# Mutating a minibinder against a bacterial exo-alpha-sialidase

Target, bacterial exo-alpha-sialidase (possibly a single domain): MCVFDGRYYLTLRADHSAFVTRSEDGLTFEPIREWTFDDGEVLGSYNTQQHWVTIGGGLFLVYTRKGADNDHIMRHRAPLFIGQVNPETLQVIRKTERILIPENHATLGNSGVCHISDNEAWVTCGEGLISRGKRKGERNNVLFVKITTE

Starting binder: GKRFVYEASLKGLHIRIEVDDDDITLLVRNPPSSEDSAEVGRNFMELMRRAQRELARQGIPVTGVQVMKEVRI

A model of the two together, with the target as the first chain:
């Protein structure tokens, strides 16, 4: 849950999709809506976490999705994207979508977000699957990316 | 699966690494009011070096930290 411009926003992980809602008081939330782009196409995020980023006076979502030439990646968990969210419509603005962490033959783990300043945030993400005694061709780095508005 | 938790702090900056069988999660908490983001970045990299050494000692094969290209939005 994040607070943006005096309102409360919640993103919900589900097995086959992802959902978003909003509250004026942080207690009573609107009925959930499936995440979509601003053209109405379903976002295609599923079975993974999304995270909020607030920088530069904007509301942003960090996510993975189907439809990114990524059918070969388990649960479509690469690339990692960022997109700006319209706080009134609760839709991702398609033209703002950027790759934070490109596909590189690895399934990305859970991401973490840290707000450094009003104009800088950090995103961290595990790379690859840890398998005892075996490697699946994936690297086992922690990936780190800075997001700035300047 | 194997579960492991590592936590450490340096100059107010805190990290937590959770390892669960096929996943690594890194959580970062920034210290209040740092004016020097380069210093915060150096402290973060030092914390990650310490974590990588301890994870290696525990048999968790984290290769290191890869710094990706900064994204301006």
């Amino acid at each position: 849950m994040c607070v943006f411009d005096g309102r409360y926003y919640l993103t919900l992980r589900a097995d086959h999709s992802a959902f978003v809602t909003r509250s004026e008081d942080g207690l009573t939330f609107e009925p959930i809506r499936e995440w979509t782009f601003d053209d109405g196409e379903v976002l295609g995020s599923y079975n993974t976490q999304q995270h909020w980023v607030t920088i530069g006076g904007g509301l942003f979502l960090v996510y993975t999705r189907k439809g990114a030439d990524n059918d070969h990646i388990m649960r479509h968990r690469a690339p990692l994207f960022i997109g700006q969210v319209n706080p009134e419509t609760l839709q991702v603005i398609r033209k703002t979508e950027r790759i934070l962490i490109p596909e590189n033959h690895a399934t990305l783990g859970n991401s973490g977000v840290c707000h450094i300043s009003d104009n800088e945030a950090w995103v961290t993400c595990g790379e690859g699957l840890i398998s005892r005694g075996k490697r699946k061709g994936e690297r086992n780095n922690v990936l780190f990316v800075k997001i700035t508005t300047e | 699966g194997k579960r492991f938790v590592y936590e450490a702090s340096l100059k107010g900056l805190h990290i937590r690494i959770e390892v669960d069988d096929d996943d690594i999660t890194l959580l970062v908490r920034n210290p209040p009011s740092s004016e020097d983001s380069a210093e915060v970045g150096r402290n973060f990299m030092e914390l990650m070096r310490r974590a990588q050494r301890e994870l290696a000692r525990q048999g968790i094969p984290v290769t290191g930290v890869q710094v990706m290209k900064e994204v301006r939005i």

All structures and effects on binding described here come from computation, with no experiment behind them.

## The first helix and the C-terminal tail

The binder mutations D22H + G41E give a candidate that is more likely to bind, by the model. Loop residue 22 only grazes the target's G128, L129 and I130, before and after. In helix 1, glutamate reaches where glycine could not, lying against the target's W122 and forming a salt bridge with its K146. That is the likelier source of the gain, though neither mutation is tested alone. Both are carried forward in the new parent sequence.

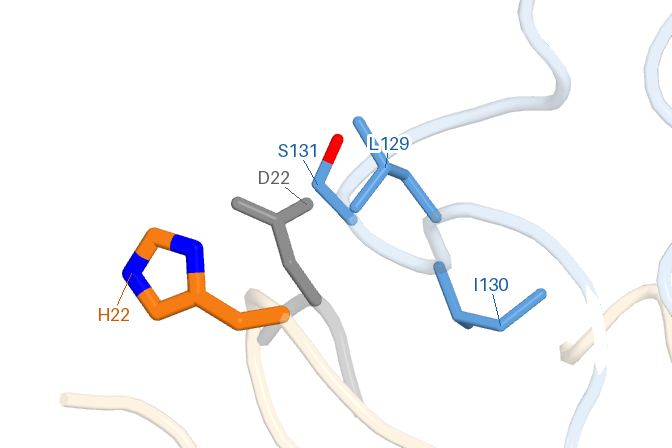
D22H near the target's L129, I130 and S131, with the old side chain in gray, the new one in orange and target residues in blue. Throughout, dashed lines are the polar contacts of just the one model drawn; the text follows the consensus of the predictions, so the two can differ.

N30L + I73L lowers the predicted likelihood of binding. Leucine at loop position 30 makes firmer contact than asparagine with the target's C114 and I116. At the binder's C-terminus, leucine keeps the backbone hydrogen bond to target T148 but trades I55 for I82 among its hydrophobic partners. Its different branching may suit that pocket less well. The parent sequence stays.

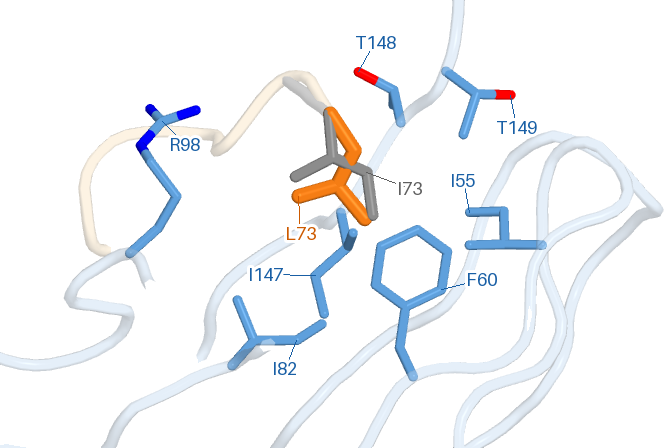
I73L among the target's I55, F60, I82 and I147.

With N30E + V71W, the model finds binding far less likely. E30 rests against the target's H115, placing a charge beside the nonpolar I116. In the tail, W71 keeps valine's contacts and adds the target's I82 and I147, but neighbouring binder R72 loses its backbone hydrogen bond to target R98. The large ring may crowd the tail despite touching more surface. Neither mutation is kept.

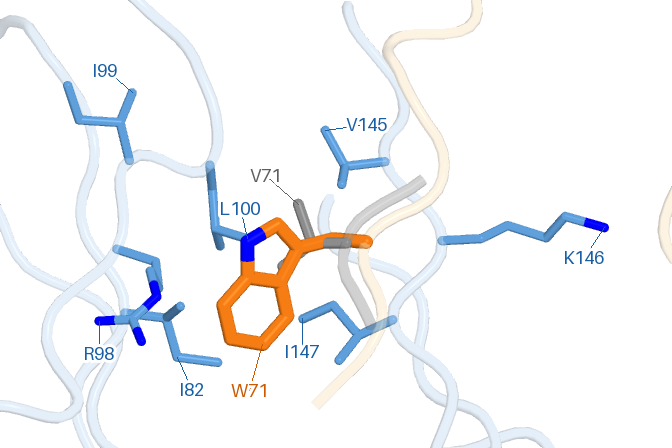
V71W beside the target's I82, R98, L100 and I147.

P61M + K69A leaves the modelled chance of binding about the same. Both loop positions are peripheral: residue 61 skims the target's N140, and as methionine also K134, while residue 69 brushes V145 in either form. Their side chains appear to contribute little, and the parent sequence is unchanged.

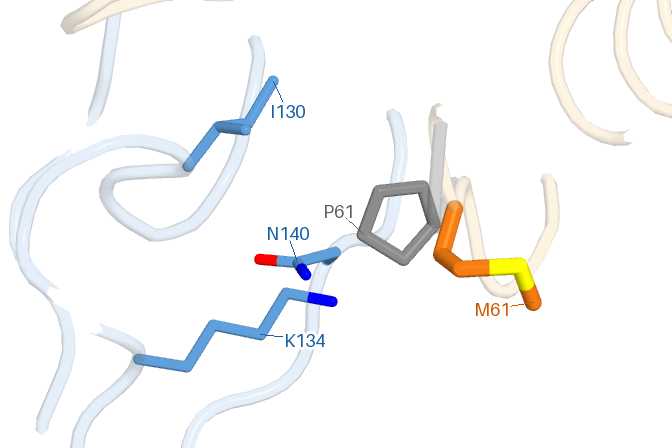
P61M near the target's I130, K134 and N140.

## Around the target's V142 to K146 strand

The D21K + M45E candidate is far less likely to bind, by the model, and is dropped. Loop residue 21 has no consistent target contact with either charge. M45, in helix 1, lies against the target's F144, whereas glutamate makes no lasting contact. A carboxylate may be unwelcome beside that aromatic ring, though the charge reversal at 21 could also matter.

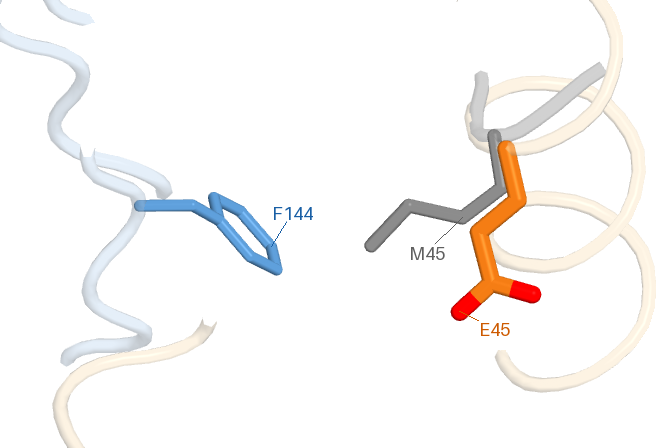
M45E beside the target's F144.

For V40F + M68H, predicted binding becomes much less likely. F40, in helix 1, adds the target's I116 to an existing contact with W122. The loss is at loop position 68, where methionine spreads across target I101, P102, L143, F144 and V145. Histidine touches only F144 and K146 and loses the backbone hydrogen bond to F144. A rigid, polar ring probably cannot fill the site as a flexible nonpolar chain does. The parent sequence stands.

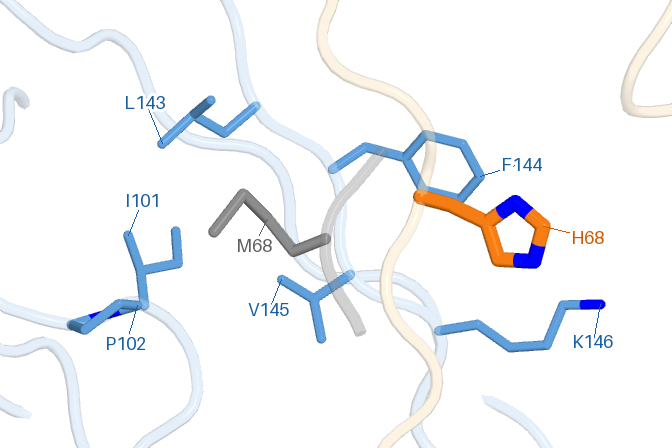
M68H among the target's I101, P102, L143, F144, V145 and K146.

D20N + V65A also sharply reduces the computed likelihood of binding and is set aside. Loop residue 20 stays clear of the target, and V65 in strand 4 only grazes target V142 and F144, so their direct contacts do not explain the drop. Binder Q66, however, loses its hold on target N141. Alanine favours strands less than valine and may loosen this segment.

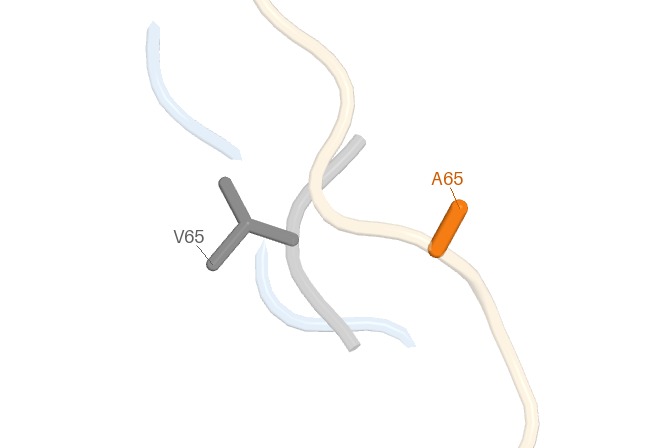
V65A, with the old binder laid onto the new pose and no target residue close enough to draw.

The model rates I24L + E70V less likely to bind. In strand 3, leucine sits more snugly than isoleucine, touching the target's L129 and V142. In the tail, valine still touches target K146 but gives up glutamate's contact and hydrogen bond with T148. Losing that polar partner may outweigh the added packing, and the candidate is discarded.

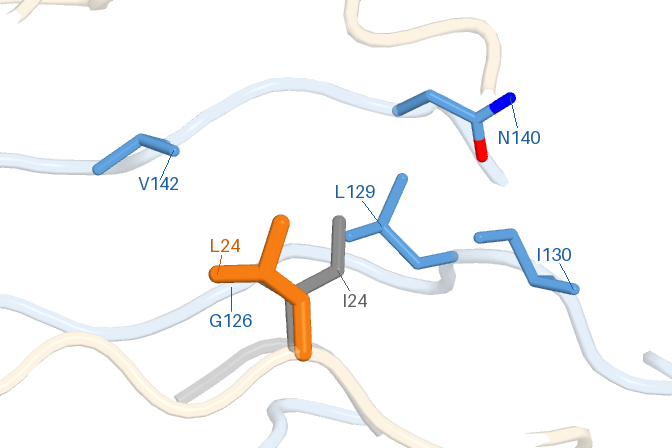
I24L near the target's G126, L129, I130, N140 and V142.

D20Y + E41W makes binding less likely in the prediction. Residue 20 again has no stable target contact. W41 lies against the target's W122 and F144 but cannot form the salt bridge to K146, and binder M45 and V67 both lose touch with F144. Aromatic bulk seems a poor exchange for the charge pair, so the parent sequence is retained.

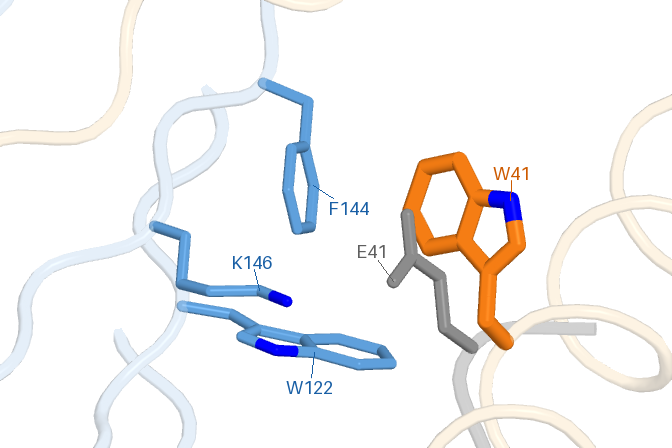
E41W beside the target's W122, F144 and K146.

G64S + M68V comes out less likely to bind, by the model, and is not kept. S64, just before strand 4, gains hydrogen bonds to the target's N141, while binder Q66 loses its own. V68 preserves the backbone bond to target F144, but its side chain reaches only L143. Nonpolar character apparently needs methionine's length to cover this site.

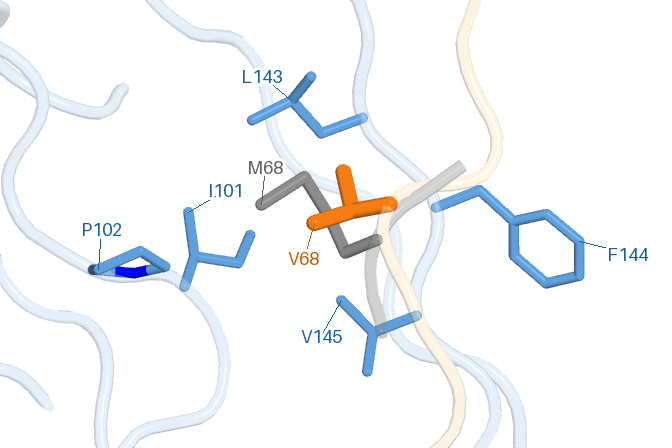
M68V among the target's I101, P102, L143, F144 and V145.

## The tail and the pocket at the target's F60

After R72K + I73G, the binder is far less likely to bind according to the model. Glycine gives up all of I73's contacts. K72 moves into the vacancy, touching the target's F60 and I147 and taking over the backbone bond to T148, but it brings a positive charge close to target R98. Lysine is probably a poor substitute in this hydrophobic pocket. The parent sequence stays.

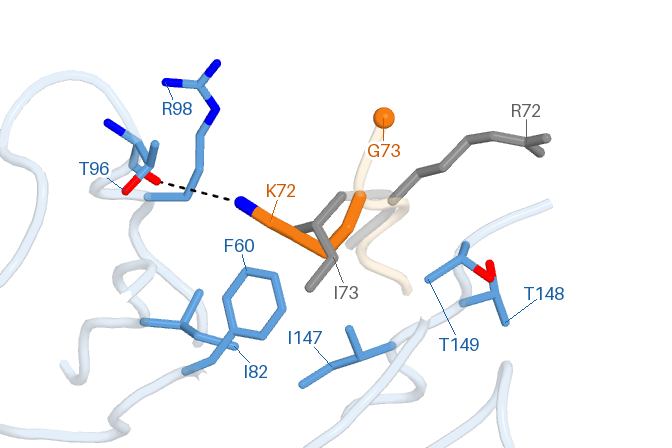
R72K + I73G near the target's F60, I82, T96, R98, I147 and T148.

N30V + E70Q has no clear effect on the predicted likelihood of binding and is not adopted. V30 contacts the target's C114 and I116, as leucine does. Q70 retains glutamate's contacts with target K146 and T148, including the hydrogen bond that valine cannot make. This suggests that hydrogen bonding matters more than charge at position 70.

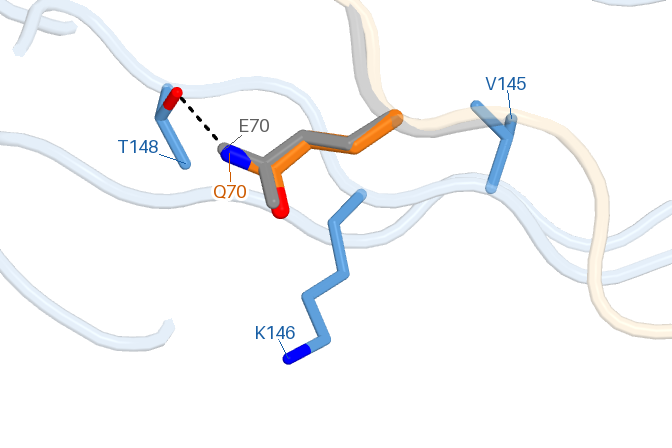
E70Q beside the target's V145, K146 and T148.

By the model, R72E + I73F is about as likely to bind as the parent sequence, which remains in place. E72 keeps the backbone bond to the target's R98 and still touches E150. F73 loses target I55 but holds F60 and I147 and adds I82, T96 and R98. The pocket seems to accept an aromatic ring, and position 72 a reversed charge, although opposing effects could cancel.

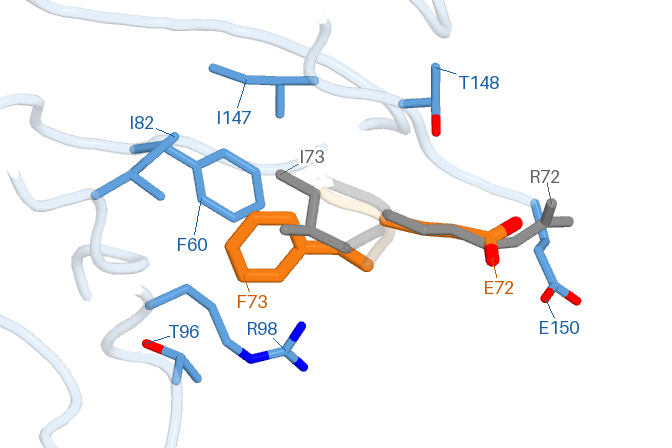
I73F + R72E near the target's F60, I82, T96, R98, I147, T148 and E150.

## The helix face and the flanking strands

E41A + M68E cuts the modelled chance of binding steeply. A41 still touches the target's W122 but has no salt bridge to K146. E68 retains only the backbone bond to target F144, its charged side chain leaving the hydrophobic site empty. Either loss could account for the result, and both mutations are discarded.

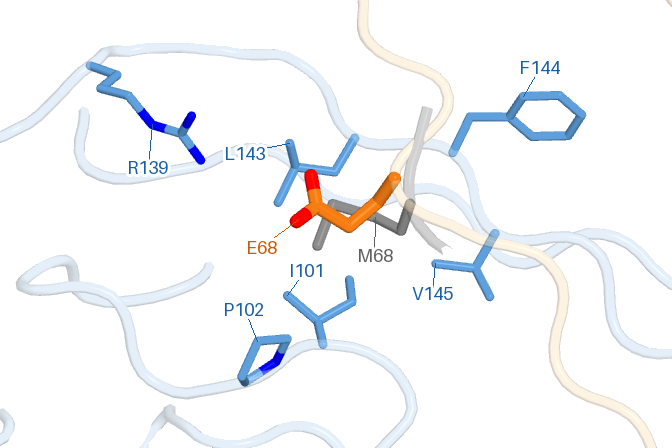
M68E near the target's I101, P102, R139, L143, F144 and V145.

Binding is computed to be far less likely with T25M + E41D. M25, in strand 3, makes closer contact than threonine with the target's N110. D41 keeps the salt bridge to target K146, but the shorter side chain loses W122 and lies near the negatively charged E120. Position 41 thus seems to need glutamate's reach as well as its charge. The parent sequence is kept.

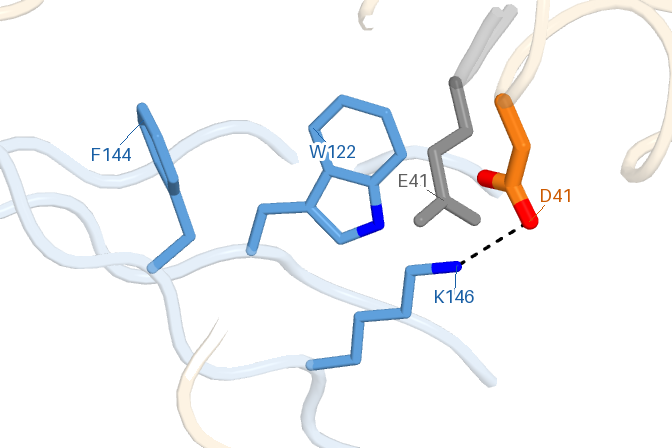
E41D beside the target's W122, F144 and K146.

F44M + T63Q yields a candidate the model considers less likely to bind, and it goes no further. In helix 1, F44 spans the target's W122 and F144, while methionine reaches only W122. Loop residue Q63 touches target R139 and hydrogen-bonds with N140, but threonine's bond to N141 disappears, as does that of binder Q66. The new polar contacts may not repay these losses.

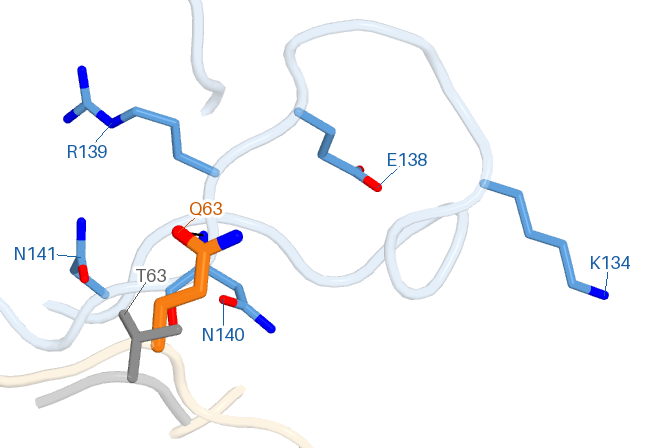
T63Q near the target's K134, E138, R139, N140 and N141.

S37V + V67K raises the predicted likelihood of binding. In helix 1, residue 37 exchanges a hydrogen bond to the target's E120 for nonpolar contact with I116, plausibly extending the hydrophobic face. In strand 4, K67 maintains valine's contact with target F144 despite approaching the like-charged K146. Binder M45 loses F144 here too, so that contact appears dispensable. The two mutations cannot be credited separately, and both enter the new parent sequence.

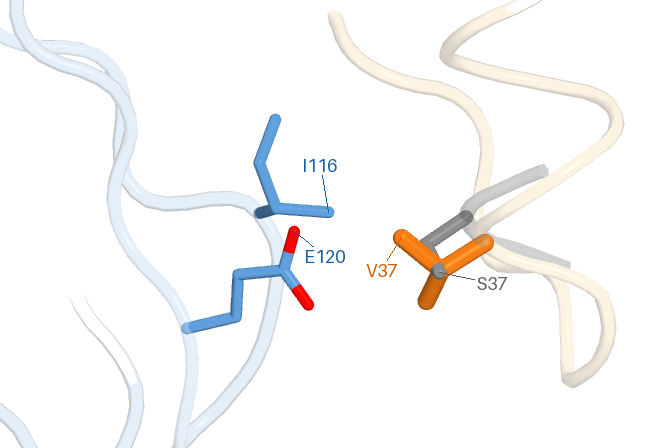
S37V beside the target's I116 and E120.

Against this parent sequence, I24R + I73L is less likely to bind, by the model, and is dropped. R24 hydrogen-bonds to the target's N140 but gives up isoleucine's packing against I130 and N140. L73 keeps the same partners as isoleucine, which points to position 24. Still, both candidates carrying I73L fare worse, so a subtler cost of its shape remains possible.

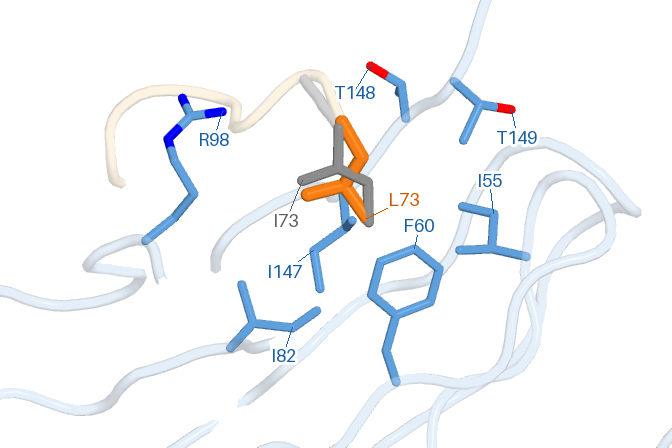
I73L within reach of the target's I55, F60, I82, I147 and T148.

## The interface as a whole

The best design carries D22H + S37V + G41E + V67K. By the model it is far more likely to bind than the starting binder, and its interface is predicted with confidence.

Final binder: GKRFVYEASLKGLHIRIEVDDHDITLLVRNPPSSEDVAEVERNFMELMRRAQRELARQGIPVTGVQKMKEVRI

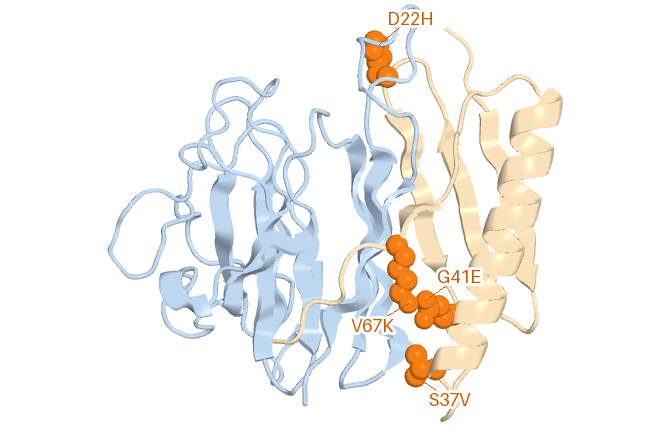
The final complex, with the target in pale blue, the binder in pale orange and the side chains that differ from the start as orange spheres.

The predictions favor a binder whose residues 63 to 73 run alongside the target's N140 to T148, held by backbone hydrogen bonds. Since the mutations come in pairs, the side-chain preferences are inferences. Along this stretch, the model prefers long, nonpolar methionine at binder position 68, compact valine at 71, and isoleucine or phenylalanine at 73 for the pocket around target F60 and I147. Position 70 suits glutamate or glutamine, which can hydrogen-bond to target T148. Binder V65 and the bond from Q66 to target N141 seem worth preserving.

On helix 1, the predictions favor V37, V40 and F44 over the target's I116, W122 and F144, with E41 reaching across W122 to K146. In strand 3, I24 fares best, while L26 and V28 cover target T124, V142 and C114.

The changes to avoid, by the model, are short or polar side chains at binder position 68, glycine at 73, tryptophan at 71, glutamate at 45, and replacements at 41 that lose either charge or reach. Added contacts rarely seem to help when the same candidate gives up one of these anchors.